Designing a minibinder against a phenylacetic acid degradation protein

The site on this phenylacetic acid degradation protein, from a Candidatus Rokubacteria bacterium, poses a problem of mixed chemistry. Aromatic and aliphatic side chains form a greasy patch, with acidic and basic groups in and around it. A binder has to cover the nonpolar surface while leaving those charges with either water or a partner. Every structure and effect described here is a computational prediction, and binding has not been measured.

Target sequence: MKDDSAAIRRAAIERWLATAAFNAYFRFRVGALGEGTCTLEVPFHEEFLRPGDVVSGPVFMAAADAATWLAIASLRGTEEAWVTVDLKTAFLRPALREPFTCTGRLLKVGRQLIYAVAECVREDGTLLSHHTVTYARAAPGQ

Starting binder, 65 residues: SDDDYVYYNFFDVMILLLKAEKANGDFFGDSSMSSLIDKLYKVSKEEFKKLQKMSPKEILEFLQS

Folding the sequences together gives this model.
């Protein structure tokens, strides 16, 4: 019973991400998925580079917002409307021509507000960026 | 209304910034990135749709104006 619900939730999350218009551009994939956590795999693509041959900052910020939103979905499903009302980023080290992962984790799940953090790391475990993300519950039909 | 673009506006904003930075001869710094994001959240819905159809160079020129 519990295993069936988790598999259904994961399938819904993967479908949501696969059909999200923004993800045609970023091509994030779901990695690890827990209760209130989601790790996204961020592929490398030439379009992500900025001058200086490093991955552009907006890729990290998009990954952080997606990972934390899917962390919400891991608890609440994909039907609830949660909107990003704040996202802060510390860029700590550059990503070169390389993939990385972004793990979102919910720190507080309230009725109207959710507070989360996200971290982008390269394959060797080096921390690339840290994010705080705040979500507010949107009115139905929004 | 404001609710029309809550979630997708963030990702659309990121794509616009990514394109503009690629056209820029130098990268945007953290403080410049914040102010550019603020600028994009202040454009009208119609202007935002126009930006989404512009070339990277045109988006950069808008952000620098």
């Amino acid at each position: 019973m519990k295993d069936d619900s988790a598999a259904i939730r994961r399938a819904a999350i993967e479908r949501w991400l696969a059909t999200a218009a923004f993800n045609a551009y970023f091509r994030f994939r779901v990695g690890a998925l827990g209760e209130g956590t989601c790790t996204l795999e961020v592929p490398f693509h030439e379009e992500f580079l900025r001058p200086g041959d490093v991955v552009s900052g907006p890729v990290f910020m998009a990954a952080a917002d997606a990972a934390t939103w899917l962390a919400i979905a891991s608890l609440r499903g994909t039907e609830e409307a949660w909107v990003t009302v704040d996202l802060k980023t510390a860029f700590l080290r550059p990503a070169l021509r390389e993939p990385f992962t972004c793990t979102g984790r919910l720190l507080k799940v309230g009725r109207q507000l959710i507070y989360a953090v996200a971290e982008c790391v390269r394959e060797d475990g080096t921390l690339l960026s840290h994010h705080t993300v705040t979500y507010a519950r949107a009115a139905p039909g929004q | 209304s404001d609710d029309d673009y809550v979630y997708y506006n963030f990702f659309d904003v990121m794509i616009l910034l990514l394109k503009a930075e690629k056209a820029n001869g130098d990268f945007f710094g953290d403080s410049s990135m914040s102010s550019l994001i603020d600028k994009l959240y202040k454009v009208s819905k119609e202007e935002f749709k126009k930006l989404q159809k512009m070339s990277p160079k045109e988006i950069l020129e808008f952000l620098q104006s």

The starting design lays its first helix across the site. Binder Phe10, Phe11, Met14, Ile15 and Leu18 cover a target surface that includes Phe22, Tyr25, Phe26, Pro58, Met61 and Ala62, while binder Glu21 and Lys22 reach the neighboring loops. All substitutions are in the binder, and each mutant is built on and compared with the current lead, initially this design.

The first mutant is F11E+E21Q. Phe11 rests on target Phe22, Ala62, Asp65 and Ala66, and Glu21 forms a salt bridge with target Arg50 and a hydrogen bond with Ser56. The mutant scores far above the starting design and becomes the current lead. Glu11 keeps the same neighbors and hydrogen bonds to the target's Ala66 backbone, although it sits close to the like charge of Asp65. Gln21 gives up the salt bridge but retains the hydrogen bond. Binder Ile15 and Leu18 gain aromatic contacts, so the helix may seat better without the Phe11 ring, but neither substitution can be credited alone.

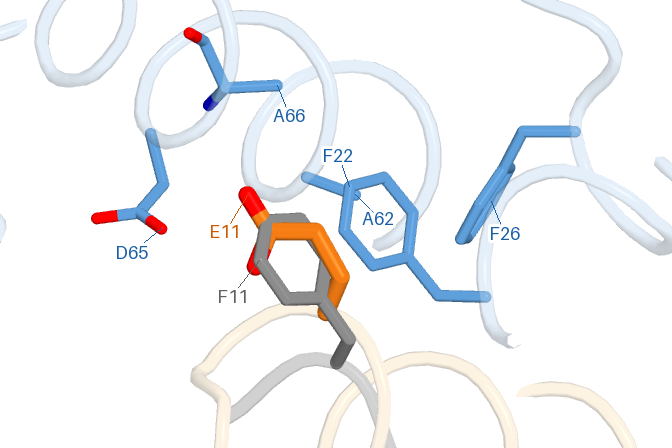
F11E beside target Phe22, Ala62, Asp65 and Ala66, with the old side chain in gray, the new one in orange and target residues in blue. Here and below, any dashes link polar atoms that lie close in one sampled model; the discussion ignores those that don't recur across predictions.

Y7K+L18Y+Q21L alters Tyr7, which touches target Val83 and Ala138; Leu18, which nestles among target Tyr25, Phe26, Pro58 and Val59; and Gln21, the partner of target Arg50 and Ser56. It underperforms badly in silico. The prediction yields no reliable placement of the binder, so new contacts cannot be read. Crowding at position 18 and a lost hydrogen bond at 21 are both plausible causes.

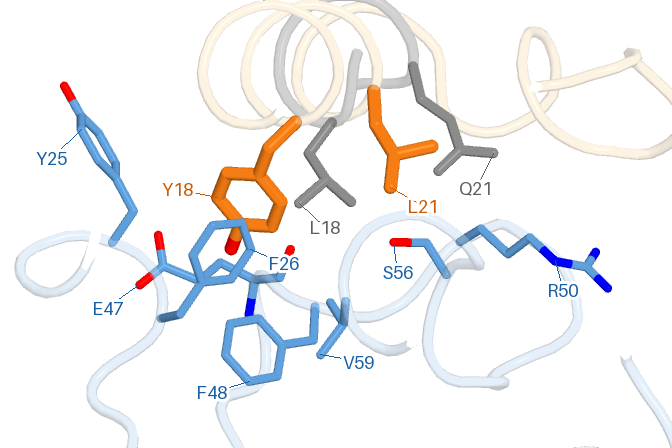
L18Y and Q21L with target Tyr25, Phe26, Arg50, Ser56 and Val59.

In D12P+Q21L, the same Gln21 is replaced along with Asp12, which only grazes target Phe22. This mutant scores far below the current lead, again without a dependable pose. The shared Q21L is a suspect, since leucine cannot hydrogen bond to target Ser56, but proline could also disturb the helix at position 12.

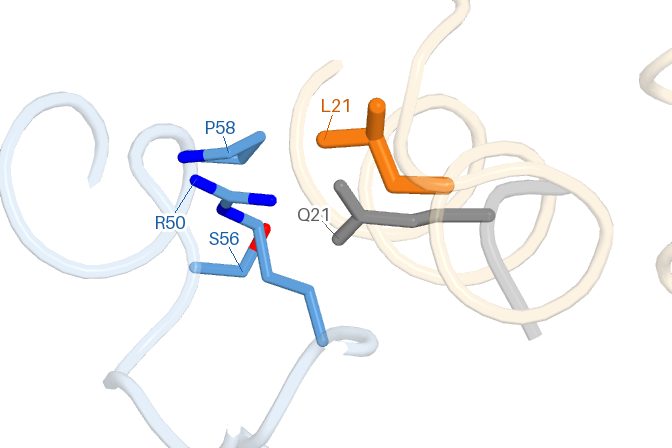
Q21L near target Arg50, Ser56 and Pro58.

F10Q+F28R replaces Phe10, which lies against target Met61, Asp65, Thr84 and Leu87, and Phe28, a loop residue leaning on target Pro58. The result is a large drop. Gln10 still reaches target Asp65 and Thr84 but loses Met61 and Leu87, and Arg28 finds no stable contact. Stripping nonpolar cover from these places is the likely cost.

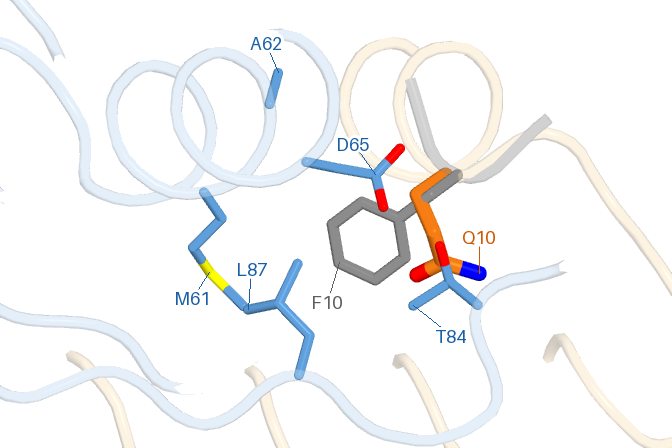
F10Q among target Met61, Ala62, Asp65, Thr84 and Leu87.

E11P changes only Glu11, the residue hydrogen bonded to target Ala66 and lying near Asp65. It outperforms the current lead in silico and takes its place. Pro11 touches only target Phe22 in this model, and binder Tyr7 trades target Ala138 for Val85. The gain probably comes from removing a negative charge beside Asp65, and proline is also well suited to the first turn of a helix.

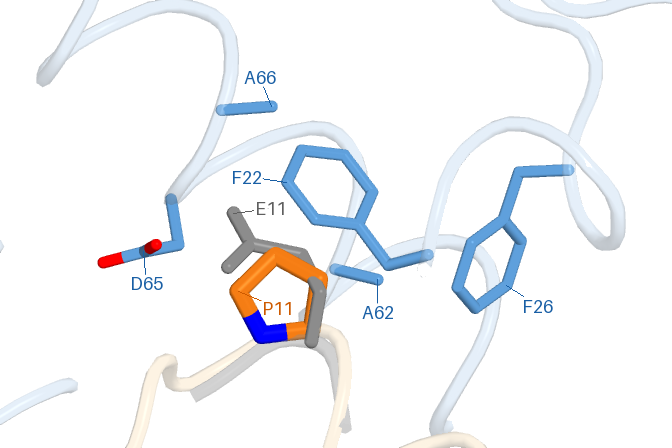
E11P with target Phe22, Phe26, Ala62, Asp65 and Ala66.

Y7V shortens Tyr7, which sits in the loop before the first helix and rests on target Val83 and Val85. The mutant scores below the current lead. Val7 loses those contacts and merely brushes target Trp16, suggesting that a longer side chain is needed to reach the target's strand.

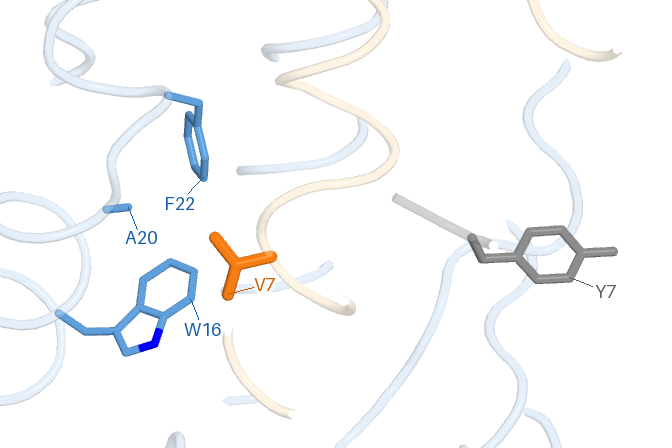
Y7V near target Trp16, Ala20 and Phe22, with the old binder laid onto the new pose.

Q21E+S34Q changes Gln21, still in contact with target Arg50 and Ser56, and Ser34, a second-helix residue with no regular target contact. In silico, the pair underperforms. Glu21 restores the salt bridge to target Arg50 and keeps the Ser56 hydrogen bond, while Gln34 skims target Leu87. These contacts do not explain the decline.

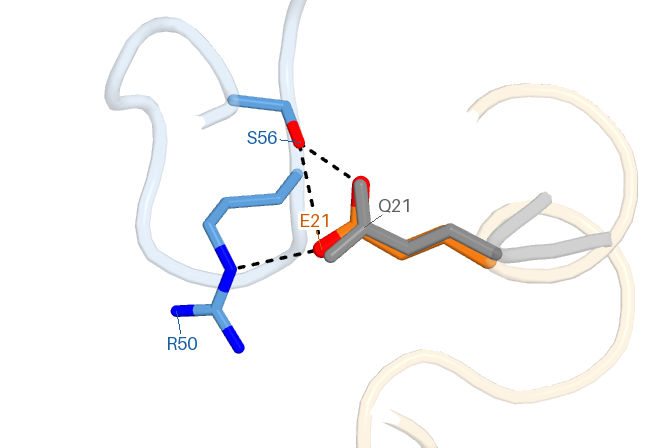
Q21E with target Arg50 and Ser56.

F10V+I15F+L18W resizes the nonpolar face of the helix. Phe10 covers target Met61 and Leu87, Ile15 meets target Phe22, Tyr25 and Phe26, and Leu18 occupies the hollow beside target Pro58 and Val59. This mutant falls far below the current lead. Val10 no longer reaches target Met61 or Leu87, and Phe15 loses Phe22. Trp18 leaves target Tyr25 and Val59 for Glu47 and Phe48, hydrogen bonding to the Glu47 backbone. Tryptophan may be too large for the hollow, though the losses at 10 and 15 could matter as much.

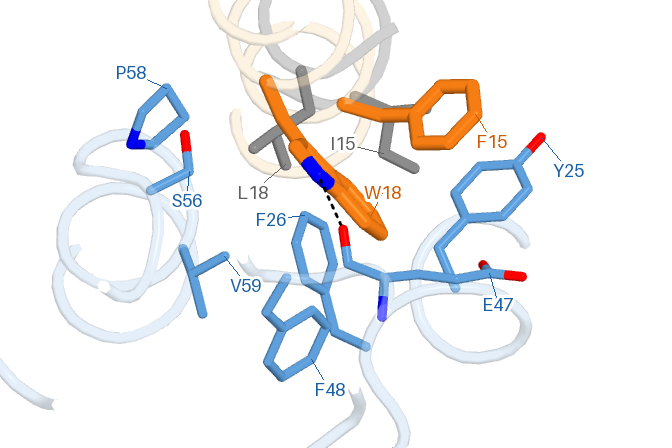
L18W and I15F with target Tyr25, Phe26, Glu47, Phe48, Pro58 and Val59.

M14I+L18V+D30L involves Met14, which spans target Pro58, Met61 and Ala62; Leu18 in its hollow; and Asp30, which has no lasting target contact. It underperforms by a wide margin. Ile14 keeps the same partners and Leu30 gains target Phe91, but Val18 falls short of target Phe26 and binder Lys22 loses its hold on target Glu47. A less well filled hollow may contribute, as may the lower helix propensity of beta-branched residues.

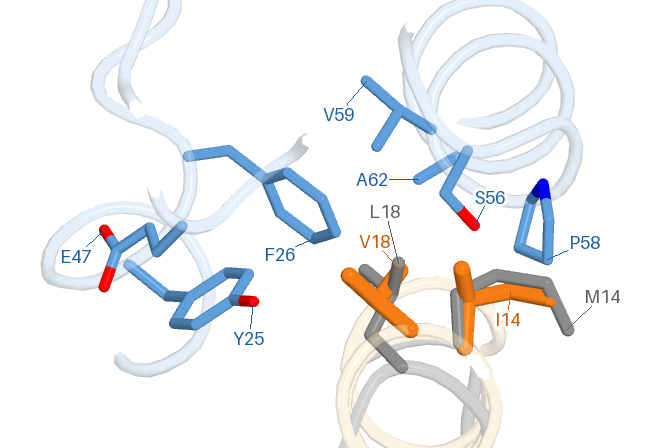
L18V and M14I with target Tyr25, Phe26, Pro58, Val59 and Ala62.

D12T+L18I replaces Asp12, at the fringe of target Phe22, and Leu18, between target Tyr25, Phe26, Pro58 and Val59. The mutant scores below the current lead. Ile18 keeps all of leucine's partners and adds target Ser56, while Thr12 remains peripheral. Binder Tyr7 slips off target Val85, but the contacts offer no clear cause. Losing an aspartate near the start of the helix, where negative charge is usually stabilizing, is one possibility.

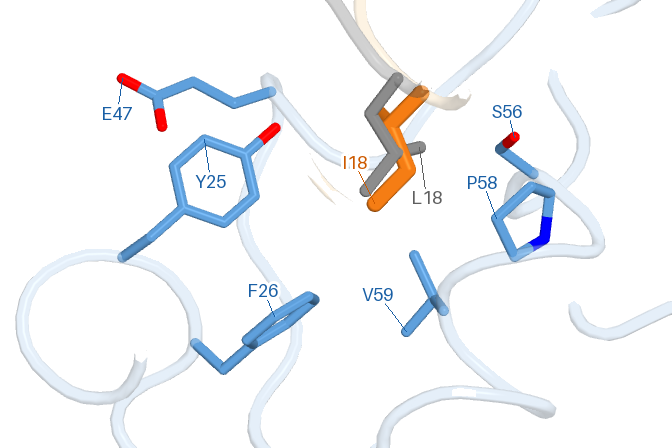
L18I with target Tyr25, Phe26, Ser56, Pro58 and Val59.

D12V+Y41K again replaces Asp12, this time with Tyr41 of the second helix, which lightly touches target Thr84. The combination underperforms in silico. Val12 stays at the edge of target Phe22 and Lys41 hydrogen bonds to the target's Val85 backbone, but binder Tyr7 and Phe28 lose contact with target Val85 and Pro58, respectively. Asp12 may be useful to the helix itself, although it has not been changed alone.

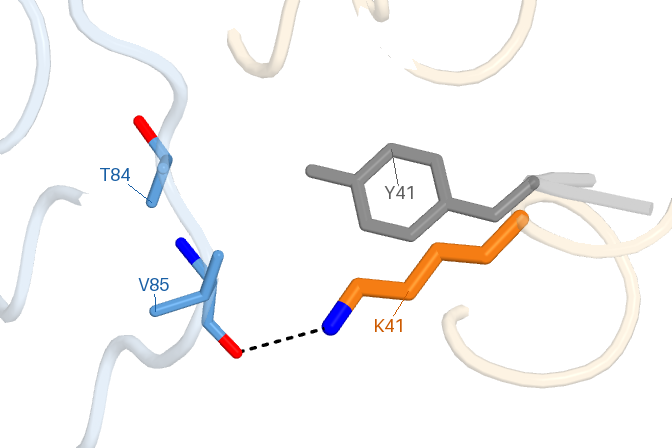
Y41K beside target Thr84 and Val85.

G25P+F27L falls in the loop after the first helix, where Gly25 just reaches target Pro51 and Phe27 has no steady partner on the target. This mutant scores above the current lead, and both substitutions are carried forward. Pro25 now lies against target Pro51, while Leu27 makes no regular contact. Proline could stiffen the loop as well as add nonpolar surface, but its effect is not separated from that of F27L.

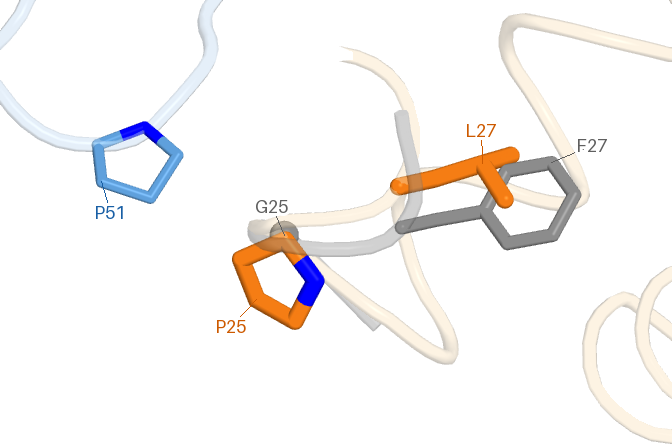
G25P and F27L with target Pro51.

E61D shortens Glu61, in the binder's fourth helix and out of contact with the target. The mutant scores level with the current lead and is not kept. Asp61 is also off the interface and carries the same charge, which probably explains the lack of effect.

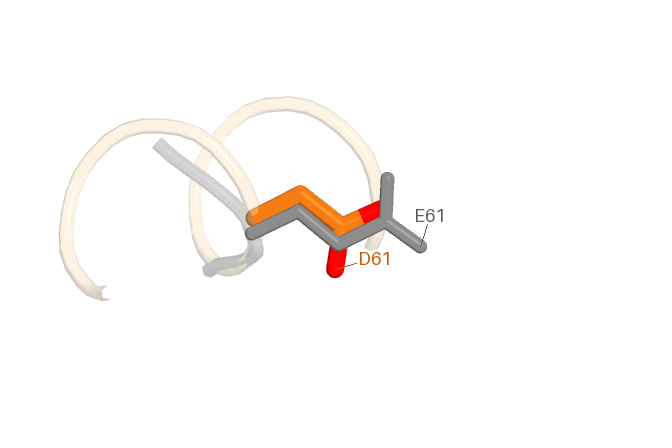
E61D, with no target residue close enough to be drawn.

K22P+I37V+Y41D changes Lys22, which hydrogen bonds to the target's Glu47 backbone, together with Ile37 and Tyr41, which graze target Met61 and Thr84, respectively. It scores far below the current lead. None of the new residues maintains a target contact. Proline cannot donate the hydrogen bond and may distort the end of the helix, while the other substitutions could loosen the binder's own packing.

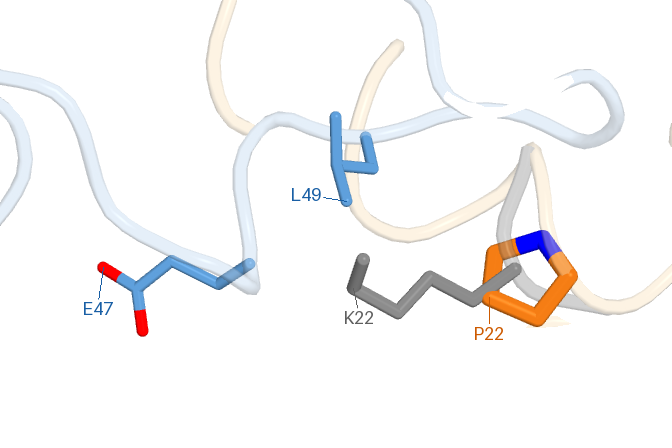
K22P near target Glu47 and Leu49.

L18A trims Leu18 alone, the side chain surrounded by target Tyr25, Phe26, Pro58 and Val59. The mutant underperforms in silico. Ala18 touches only target Pro58, and although binder Leu17 and Gln21 pick up contacts nearby, the vacated space is the likely cost. This is direct support for a sizeable side chain at position 18.

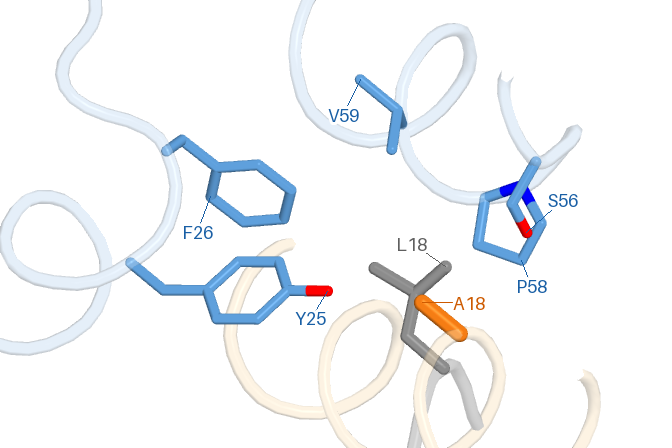
L18A with target Tyr25, Phe26, Ser56, Pro58 and Val59.

P11L+M14F enlarges Pro11, now against target Phe22 and Ala62, and Met14, over target Pro58, Met61 and Ala62. The mutant ends up far below the current lead. Both new residues keep the old partners and Phe14 adds target Leu87, yet the binder shifts and its Phe10 loses target Met61. The added bulk seems to push the helix out of position.

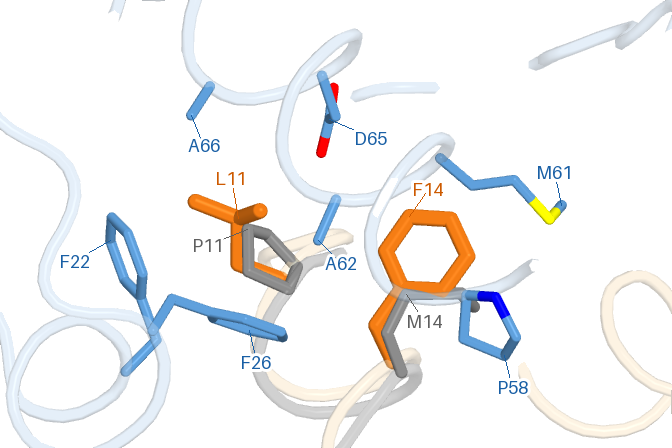
M14F and P11L with target Phe22, Pro58, Met61, Ala62 and Asp65.

L18I+Q21E+E61D combines changes to Leu18 in its hollow, Gln21, hydrogen bonded to target Ser56, and the binder's remote Glu61. It outperforms the current lead in silico and replaces it. Ile18 keeps leucine's partners, and Glu21 adds the salt bridge to target Arg50 while retaining Ser56. Binder Leu17 gains target Pro58, the backbone of binder Pro25 hydrogen bonds to Arg50, and Asp61 stays off the interface. L18I and Q21E each appeared earlier in a mutant that lost ground, so either their companions were responsible or their value depends on context, perhaps on the Pro25 loop.

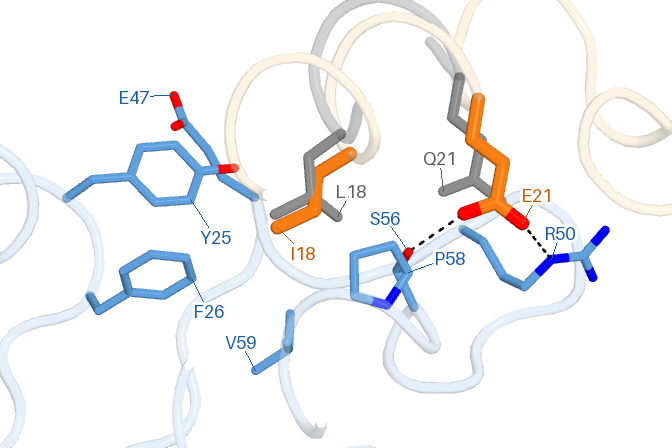
L18I and Q21E with target Tyr25, Phe26, Arg50, Ser56, Pro58 and Val59.

This last mutant is the best design overall. It differs from the start by F11P+L18I+G25P+F27L+E61D, with position 21 back at glutamate. It scores far above the starting design, and its interface is predicted with confidence.

Final binder: SDDDYVYYNFPDVMILLIKAEKANPDLFGDSSMSSLIDKLYKVSKEEFKKLQKMSPKEILDFLQS

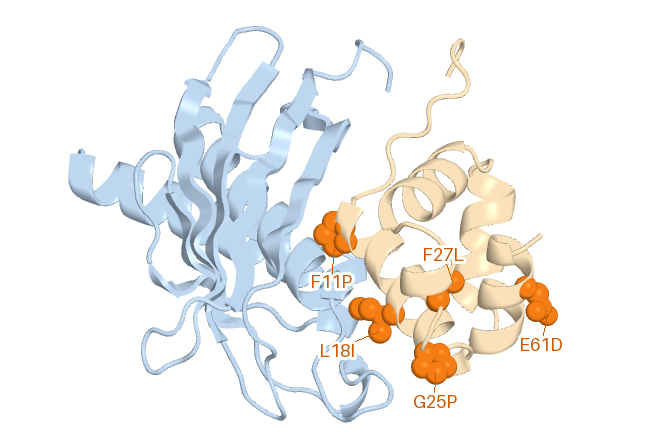
The final complex, with the target in pale blue, the binder in pale orange and side chains that differ from the start as orange spheres.

For this target, the predictions favor a helix with a nonpolar face of carefully matched size. Binder Phe10 covers target Met61 and Leu87, Met14 lies over Pro58 and Ala62, and Ile15 meets the aromatic cluster of Phe22, Tyr25 and Phe26. Binder position 18 suits leucine or isoleucine, and position 11, near target Asp65, suits a compact, uncharged proline. Around this core, the favored designs have tyrosine at 7 reaching target Val83, glutamate or glutamine at 21 bonding to target Ser56, lysine at 22 bonding to the target's Glu47 backbone, proline at 25 against target Pro51, and phenylalanine at 28 on target Pro58.

The clearest things to avoid, each tested alone, are an acid at binder position 11 and shrinking position 7 to valine or 18 to alanine. Evidence from combined substitutions also argues, less firmly, against aromatics at 14 or 18, a small or polar residue at 10, leucine at 21, proline at 22 and replacing Asp12.